# Reading a nanobody interface with a sulfur carrier protein

The starting design is a 119-residue nanobody modelled against a helix and a neighbouring strand of its target, the molybdopterin synthase sulfur carrier subunit of Hyoosella rhizosphaerae.

Starting design: QVQLVESGGGLVQAGGSLRLSCAASGSSEIPLLVGWYRQAPGKQRELVATILLDTDTRYADSVKGRFTISRDNAKNTVYLQMNSLKPEDTAVYYCRHLYLDGNTLTAYWGQGTQVTVSS

Target: MRLVDDVTVTVRFFAAACRAAGAAEELVTVSEGTLLGELVDSLSVRSDELSRVLSRCQFLVDEEAVSNHDVVLRPGCTVDALPPFAGG

The two are predicted to dock like this:
Amino acid sequence: MRLVDDVTVTVRFFAAACRAAGAAEELVTVSEGTLLGELVDSLSVRSDELSRVLSRCQFLVDEEAVSNHDVVLRPGCTVDALPPFAGG
Amino acid sequence: QVQLVESGGGLVQAGGSLRLSCAASGSSEIPLLVGWYRQAPGKQRELVATILLDTDTRYADSVKGRFTISRDNAKNTVYLQMNSLKPEDTAVYYCRHLYLDGNTLTAYWGQGTQVTVSS
Repeated sequence: MRLVDDVTVTVRFFAAACRAAGAAEELVTVSEGTLLGELVDSLSVRSDELSRVLSRCQFLVDEEAVSNHDVVLRPGCTVDALPPFAGG
Repeated sequence: QVQLVESGGGLVQAGGSLRLSCAASGSSEIPLLVGWYRQAPGKQRELVATILLDTDTRYADSVKGRFTISRDNAKNTVYLQMNSLKPEDTAVYYCRHLYLDGNTLTAYWGQGTQVTVSS
């Protein structure tokens, strides 16, 4: 039995993040009130490569840049992991 | 199902120390991430310290060198040792546990414990 209302979040991985994650997009189920930084931490434990890439990413939540990782993820939101690009 | 109970708060003189404890009940699972947050009057809740798995610790800049987070998985308990306390550390301190099961991430908060640092 789930403890509180679950929400679904879509995570999209771009460029090096996609290569490291092995997928361009994933659905993640989180409890209501989960923070962006907690989602990122949970992804980072998959591998050292993904951890390193994610540490350098800019994150968008519903296409808006987020500097504070303590933001609460809304139901159905999309999180984009955008690593830095060469030349840029 | 999981309940987090904080203890160890109270009133202390500036420069003093307190040790906060957070005991988890209702599950034998080991959390992916454990941490402490605090909320001072009129301010937003802020991260104080976290442990990811049993190895990666993270601290707010304002507490580095003064606070130490640790965990005892056998007791399902997380600690925050707070040294060299300042009036600015006055806040309600909240314990938070995060559990990962497959593709499901579940988070819990404790009820909070008051820490008051007098000058």

Numbering runs sequentially along each chain and follows no antibody scheme. The binder's CDR3 pairs with the target strand through backbone hydrogen bonds to T29 and S31. Leucines from CDR1 and CDR2 cover the target helix at D41, S42 and V45, while binder R58 and R96 form salt bridges with target D41 and E38, respectively.

All structures and binding outcomes here are computed predictions, not experimental measurements. Each mutant is made from and compared with the current lead, initially the starting design.

## Mutant 1

Q: Binder R58 pairs with target D41, while L105 makes backbone bonds to target T29 and S31 and touches V30 and S42. How does R58N/L105E fare?

A: It ranks worse and is dropped. No reliable pose emerges. Losing a salt bridge and adding negative charge near an acidic helix could both contribute.

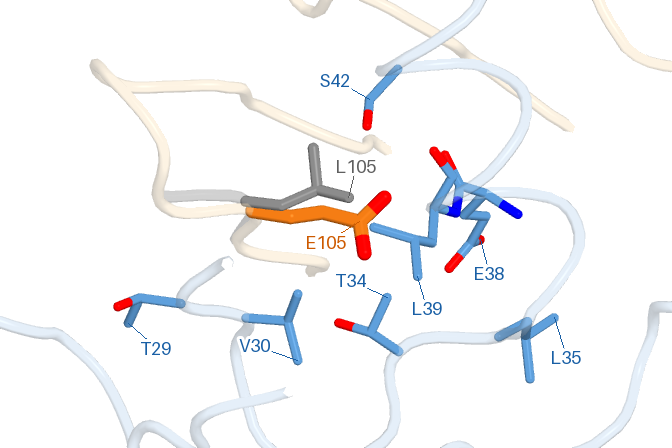
L105E is overlaid on the earlier pose near target V30, E38 and S42, with the old side chain gray, the new one orange and target residues blue. In every panel, a dashed line is a polar contact in that particular model; the text counts only contacts that most of the models share.

## Mutant 2

Q: In CDR2, L53 rests on target V45; in CDR3, L98 rests on target E38. What does L53S/L98G do?

A: It ranks far better and becomes the current lead. S53 only grazes V45, and G98 has no persistent contact. Binder L33 and L105 now meet E38, although R96 keeps only its salt bridge there, N103 loses its backbone bond to target T29, and L105 leaves target V30. Smaller side chains may let the loops settle around the helix, but neither mutation can be credited alone.

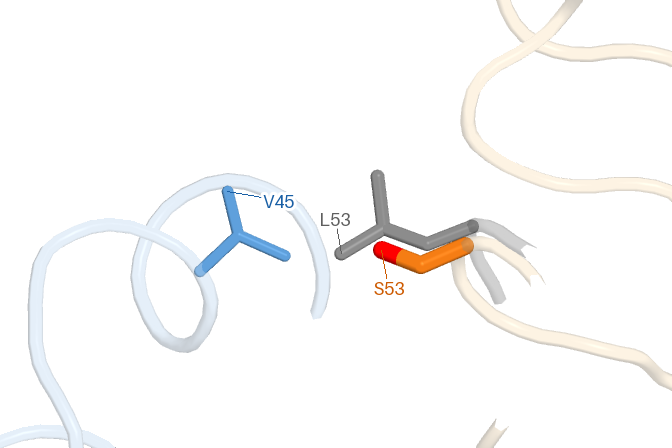
L53S is shown beside target V45.

## Mutant 3

Q: L52 in CDR2 lies against target D41 and V45, and N103 in CDR3 brushes target V28, T29 and R46. Where does L52F/N103Y rank?

A: Far lower, so the current lead stays. The binder cannot be placed with confidence, and either aromatic ring might be responsible.

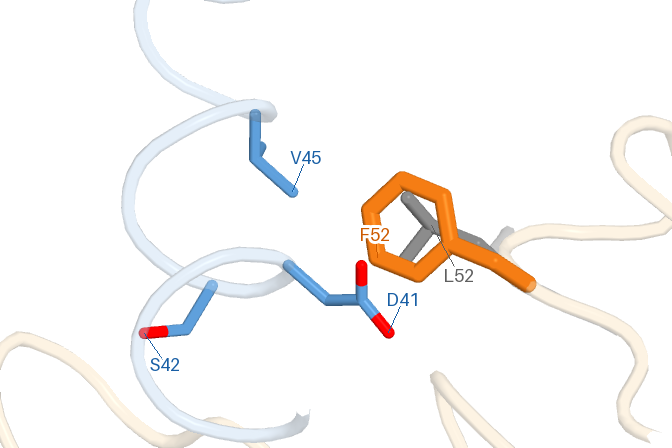
L52F is shown with target D41, S42 and V45.

## Mutant 4

Q: L52Y/S53G changes the leucine on target D41 and V45 and the serine grazing V45. What follows?

A: The mutant heavily underperforms in silico, with no dependable pose. Tyrosine may fit poorly against the helix, and glycine may loosen CDR2.

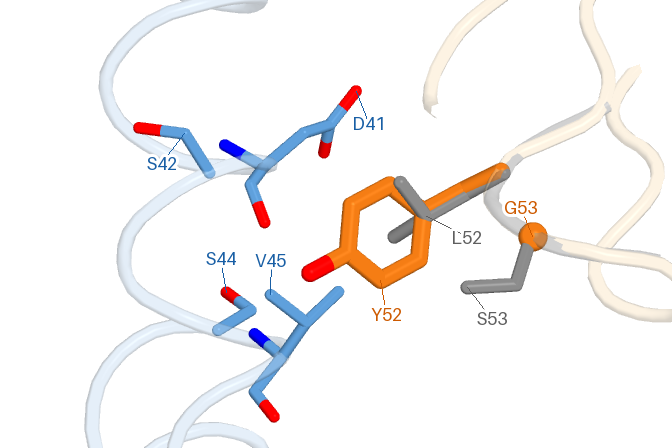
L52Y/S53G is overlaid on the earlier pose near target D41, S42, S44 and V45.

## Mutant 5

Q: T106 in CDR3 sits against target S31. What is the effect of T106N?

A: It ranks lower. N106 only skims target D6 and S31, suggesting that threonine's branched, methyl-bearing side chain fits this strand better than an amide.

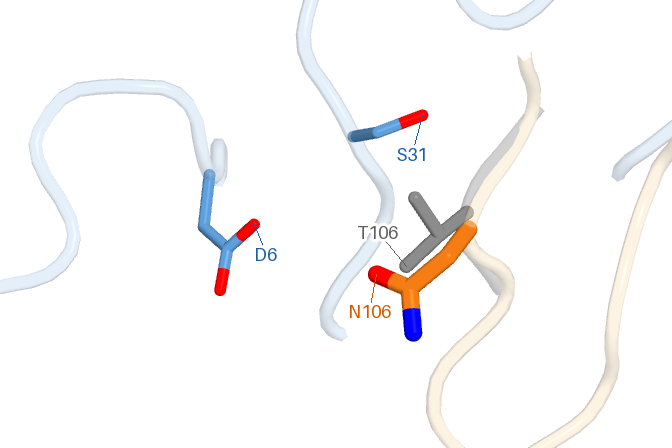
T106N is shown with target D6 and S31.

## Mutant 6

Q: L32 in CDR1 touches target S42 and V45. R96 in CDR3 pairs with target E38 and hydrogen-bonds to the G33 backbone. How does L32Q/R96N compare?

A: It ranks far worse, and its placement is uncertain. Short, neutral asparagine cannot replace the salt bridge, a plausible cause, though the polar glutamine may also matter.

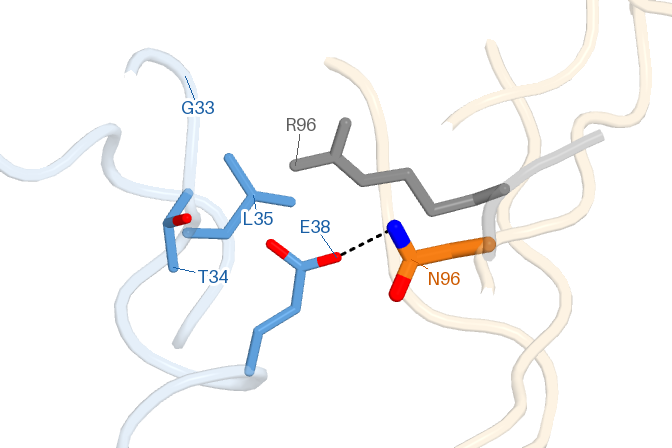
R96N is shown with target G33, T34, L35 and E38.

## Mutant 7

Q: Binder L52 contacts target D41 and V45, whereas D101 in CDR3 has no regular partner. What happens with L52F/D101S?

A: The pair ranks far lower. F52 keeps both contacts and adds target S44, binder L100 reaches V45, and S101 stays free. These added contacts do not explain the drop.

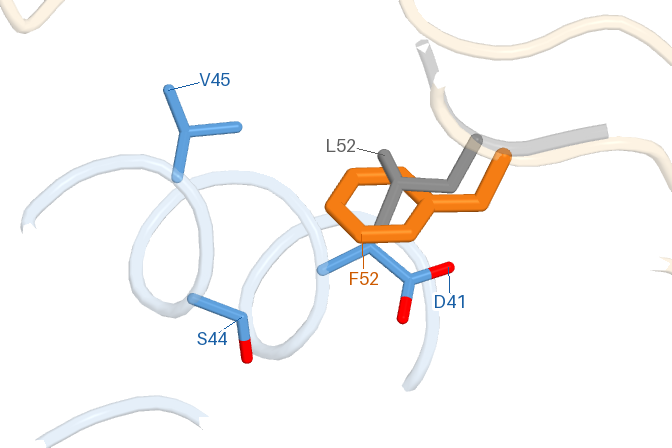
L52F is shown with target D41, S44 and V45.

## Mutant 8

Q: The backbone of A107 in CDR3 hydrogen-bonds to target S31. How does A107R perform?

A: This single mutation ranks far worse and yields no trustworthy pose. Arginine may be too bulky where the backbone must approach the target closely.

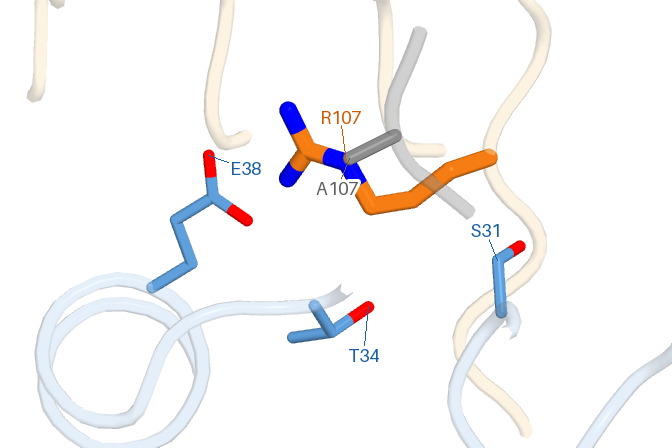
A107R is shown with target S31, T34 and E38.

## Mutant 9

Q: Binder L52 meets target D41 and V45, and S53 lightly touches V45. What comes of L52F/S53G?

A: It ranks far below the current lead, with its position unresolved. The resemblance to L52Y/S53G suggests that tyrosine's hydroxyl is not the sole problem in that mutant.

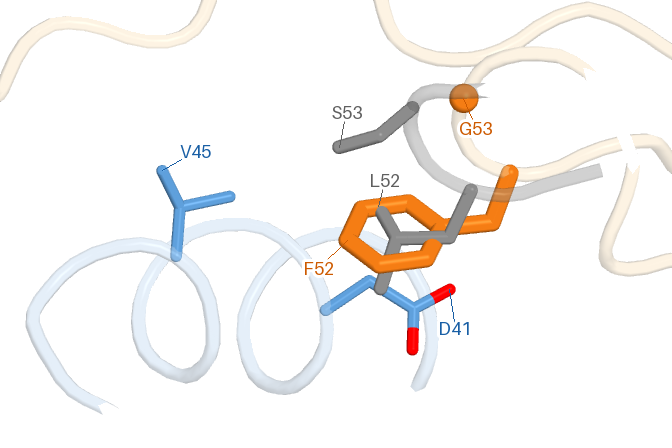
L52F/S53G is shown with target D41 and V45.

## Mutant 10

Q: L52N alone replaces the leucine on target D41 and V45 with a polar residue of similar size. What is the result?

A: It ranks far worse. N52 hydrogen-bonds to D41 but no longer covers V45, and binder T106 loses target S31. The polar bond apparently cannot make up for leucine's nonpolar fit.

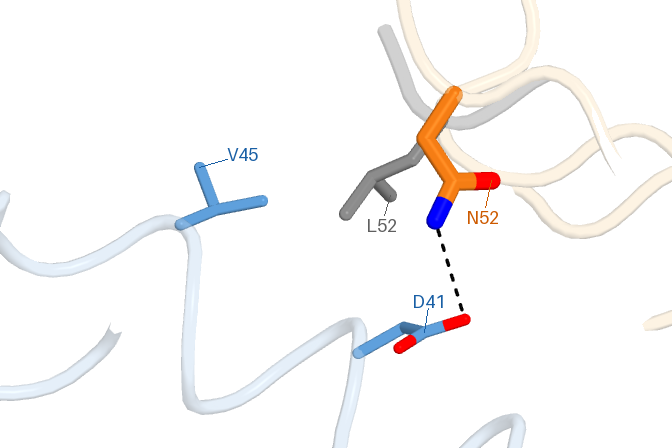
L52N is shown with target D41 and V45.

## Mutant 11

Q: Binder L52 lies on target D41 and V45, and R96 engages target G33 and E38. Where does L52R/R96K land?

A: It ranks far lower. R52 touches only D41, and K96 keeps the salt bridge without the G33 bond. Binder R58 and T106 lose target D41 and S31. New contacts from binder Y37, L100 and N103 to target E38, S42 and L27, respectively, seem not to compensate.

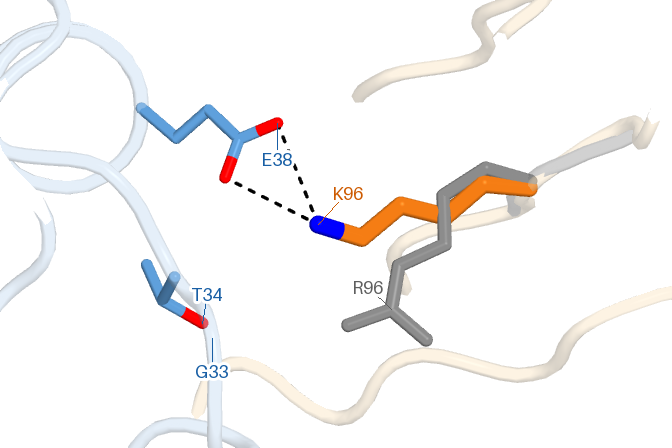
R96K is shown near target G33, T34 and E38, with the old binder overlaid on the new pose.

## Mutant 12

Q: L52Y/T106A alters the leucine on target D41 and V45 and the threonine on target S31. How does it do?

A: It underperforms by a wide margin in silico and has no convincing pose. Helix and strand contacts may both suffer.

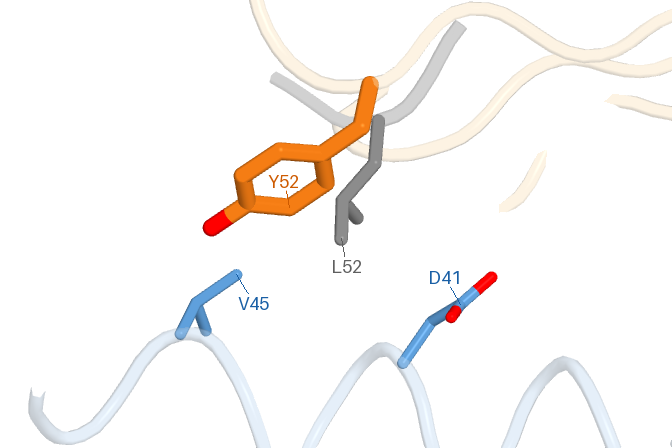
L52Y is overlaid on the earlier pose beside target D41 and V45.

## Mutant 13

Q: Binder R96 holds target G33 and E38, while Y108 in CDR3 has no lasting contact. What does R96G/Y108H do?

A: It ranks far worse, and no clear pose is found. Removing both arginine interactions is the likelier cause, although Y108H is not tested separately.

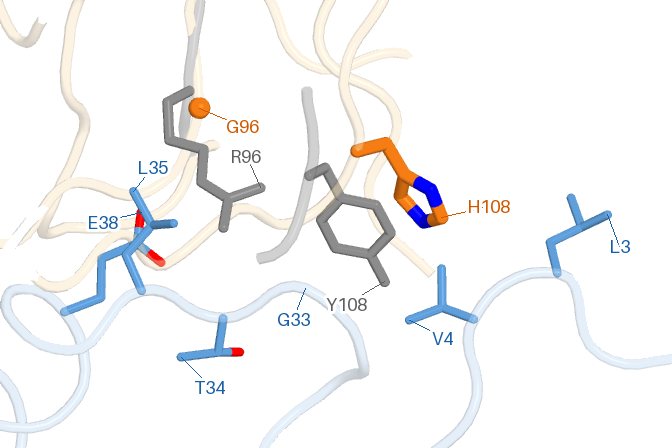
R96G/Y108H is overlaid on the earlier pose near target L3, V4, G33 and E38.

## Mutant 14

Q: Binder L32 touches target S42 and V45, and T104 in CDR3 touches target T29. How does L32I/T104A rank?

A: Higher, and it becomes the current lead, with L53S/L98G retained. I32 keeps only V45, A104 still meets T29, and binder R96 again nestles against target E38. A subtle repacking may explain the gain, which could come from either mutation.

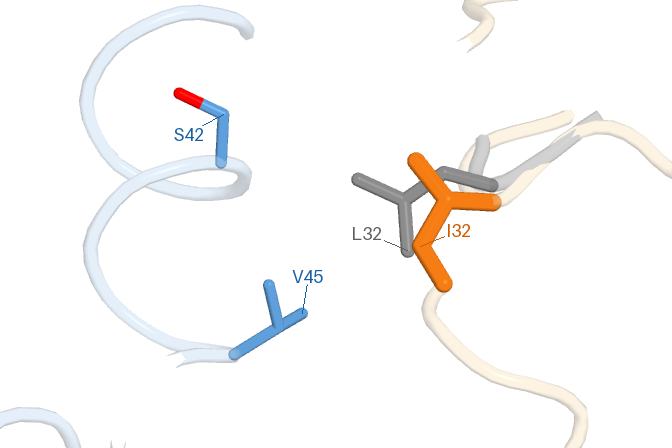
L32I is shown with target S42 and V45.

## Mutant 15

Q: In the current lead, CDR3 residues L100 and T106 rest on target S42 and S31, respectively. What follows from L100Q/T106A?

A: The mutant ranks far lower and is discarded. Its pose is uncertain, but both mutations remove nonpolar surface that may help seat CDR3.

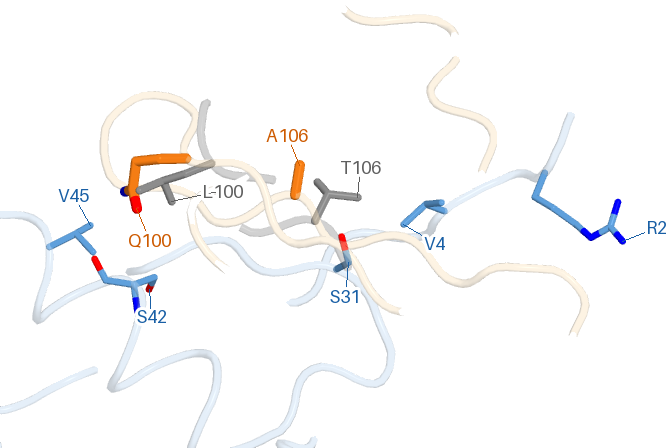
L100Q/T106A is shown with target R2, V4, S31, S42 and V45.

## Mutant 16

Q: Binder L105 makes backbone bonds to target T29 and S31 and now leans on E38 and S42. How does L105F fare?

A: It outperforms the current lead in silico and replaces it. F105 keeps all those contacts and adds target T34. The larger ring probably fills more of the space between strand and helix.

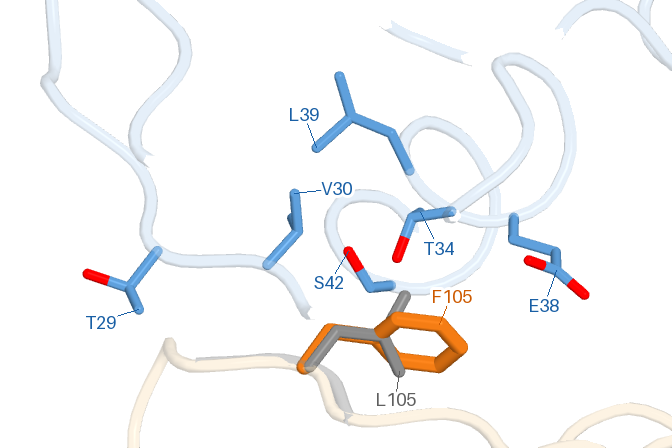
L105F is shown with target T29, V30, T34, E38, L39 and S42.

## The best design

The best design carries L32I/L53S/L98G/T104A/L105F and ranks far better than the start.

Final sequence: QVQLVESGGGLVQAGGSLRLSCAASGSSEIPILVGWYRQAPGKQRELVATILSDTDTRYADSVKGRFTISRDNAKNTVYLQMNSLKPEDTAVYYCRHGYLDGNAFTAYWGQGTQVTVSS

Its interface is confidently predicted. Around the central strand and helix contacts, binder Q1, Y108 and Y37 touch target L3, V4 and L35, respectively, and the backbone of binder L47 hydrogen-bonds to target D70.

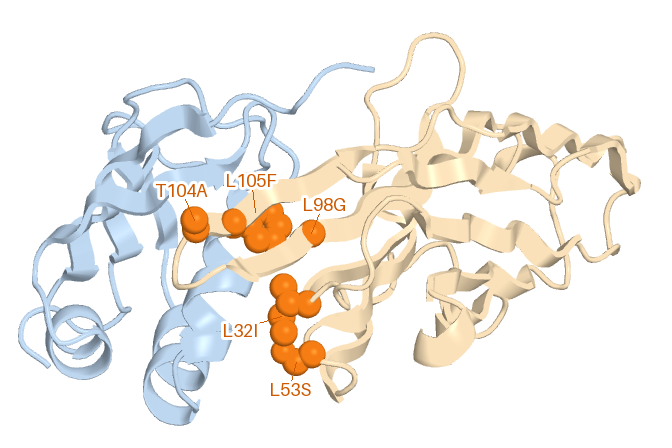
The final complex is shown with the target pale blue, the binder pale orange and side chains that differ from the start as orange spheres.

## What this target wants from a binder

Along the target strand, the predictions favor a CDR3 whose backbone bonds to T29 and S31. That loop does best with a large hydrophobic residue at 105 (phenylalanine over leucine), threonine at 106 and a small alanine at 107.

On the helix, they favor binder L52 against target D41 and V45, with arginines at 58 and 96 pairing with target D41 and E38. Every replacement of these binder residues ranks worse, although only L52N is tested alone. Small residues at binder 53 and 98 are favored as a pair, as are I32 and A104.

The predictions argue against asparagine at binder 52 or 106 and arginine at 107. Paired mutations also cast doubt on aromatic or charged residues at 52, glutamate at 105 and alanine at 106. Extra contacts alone do not ensure better predicted binding.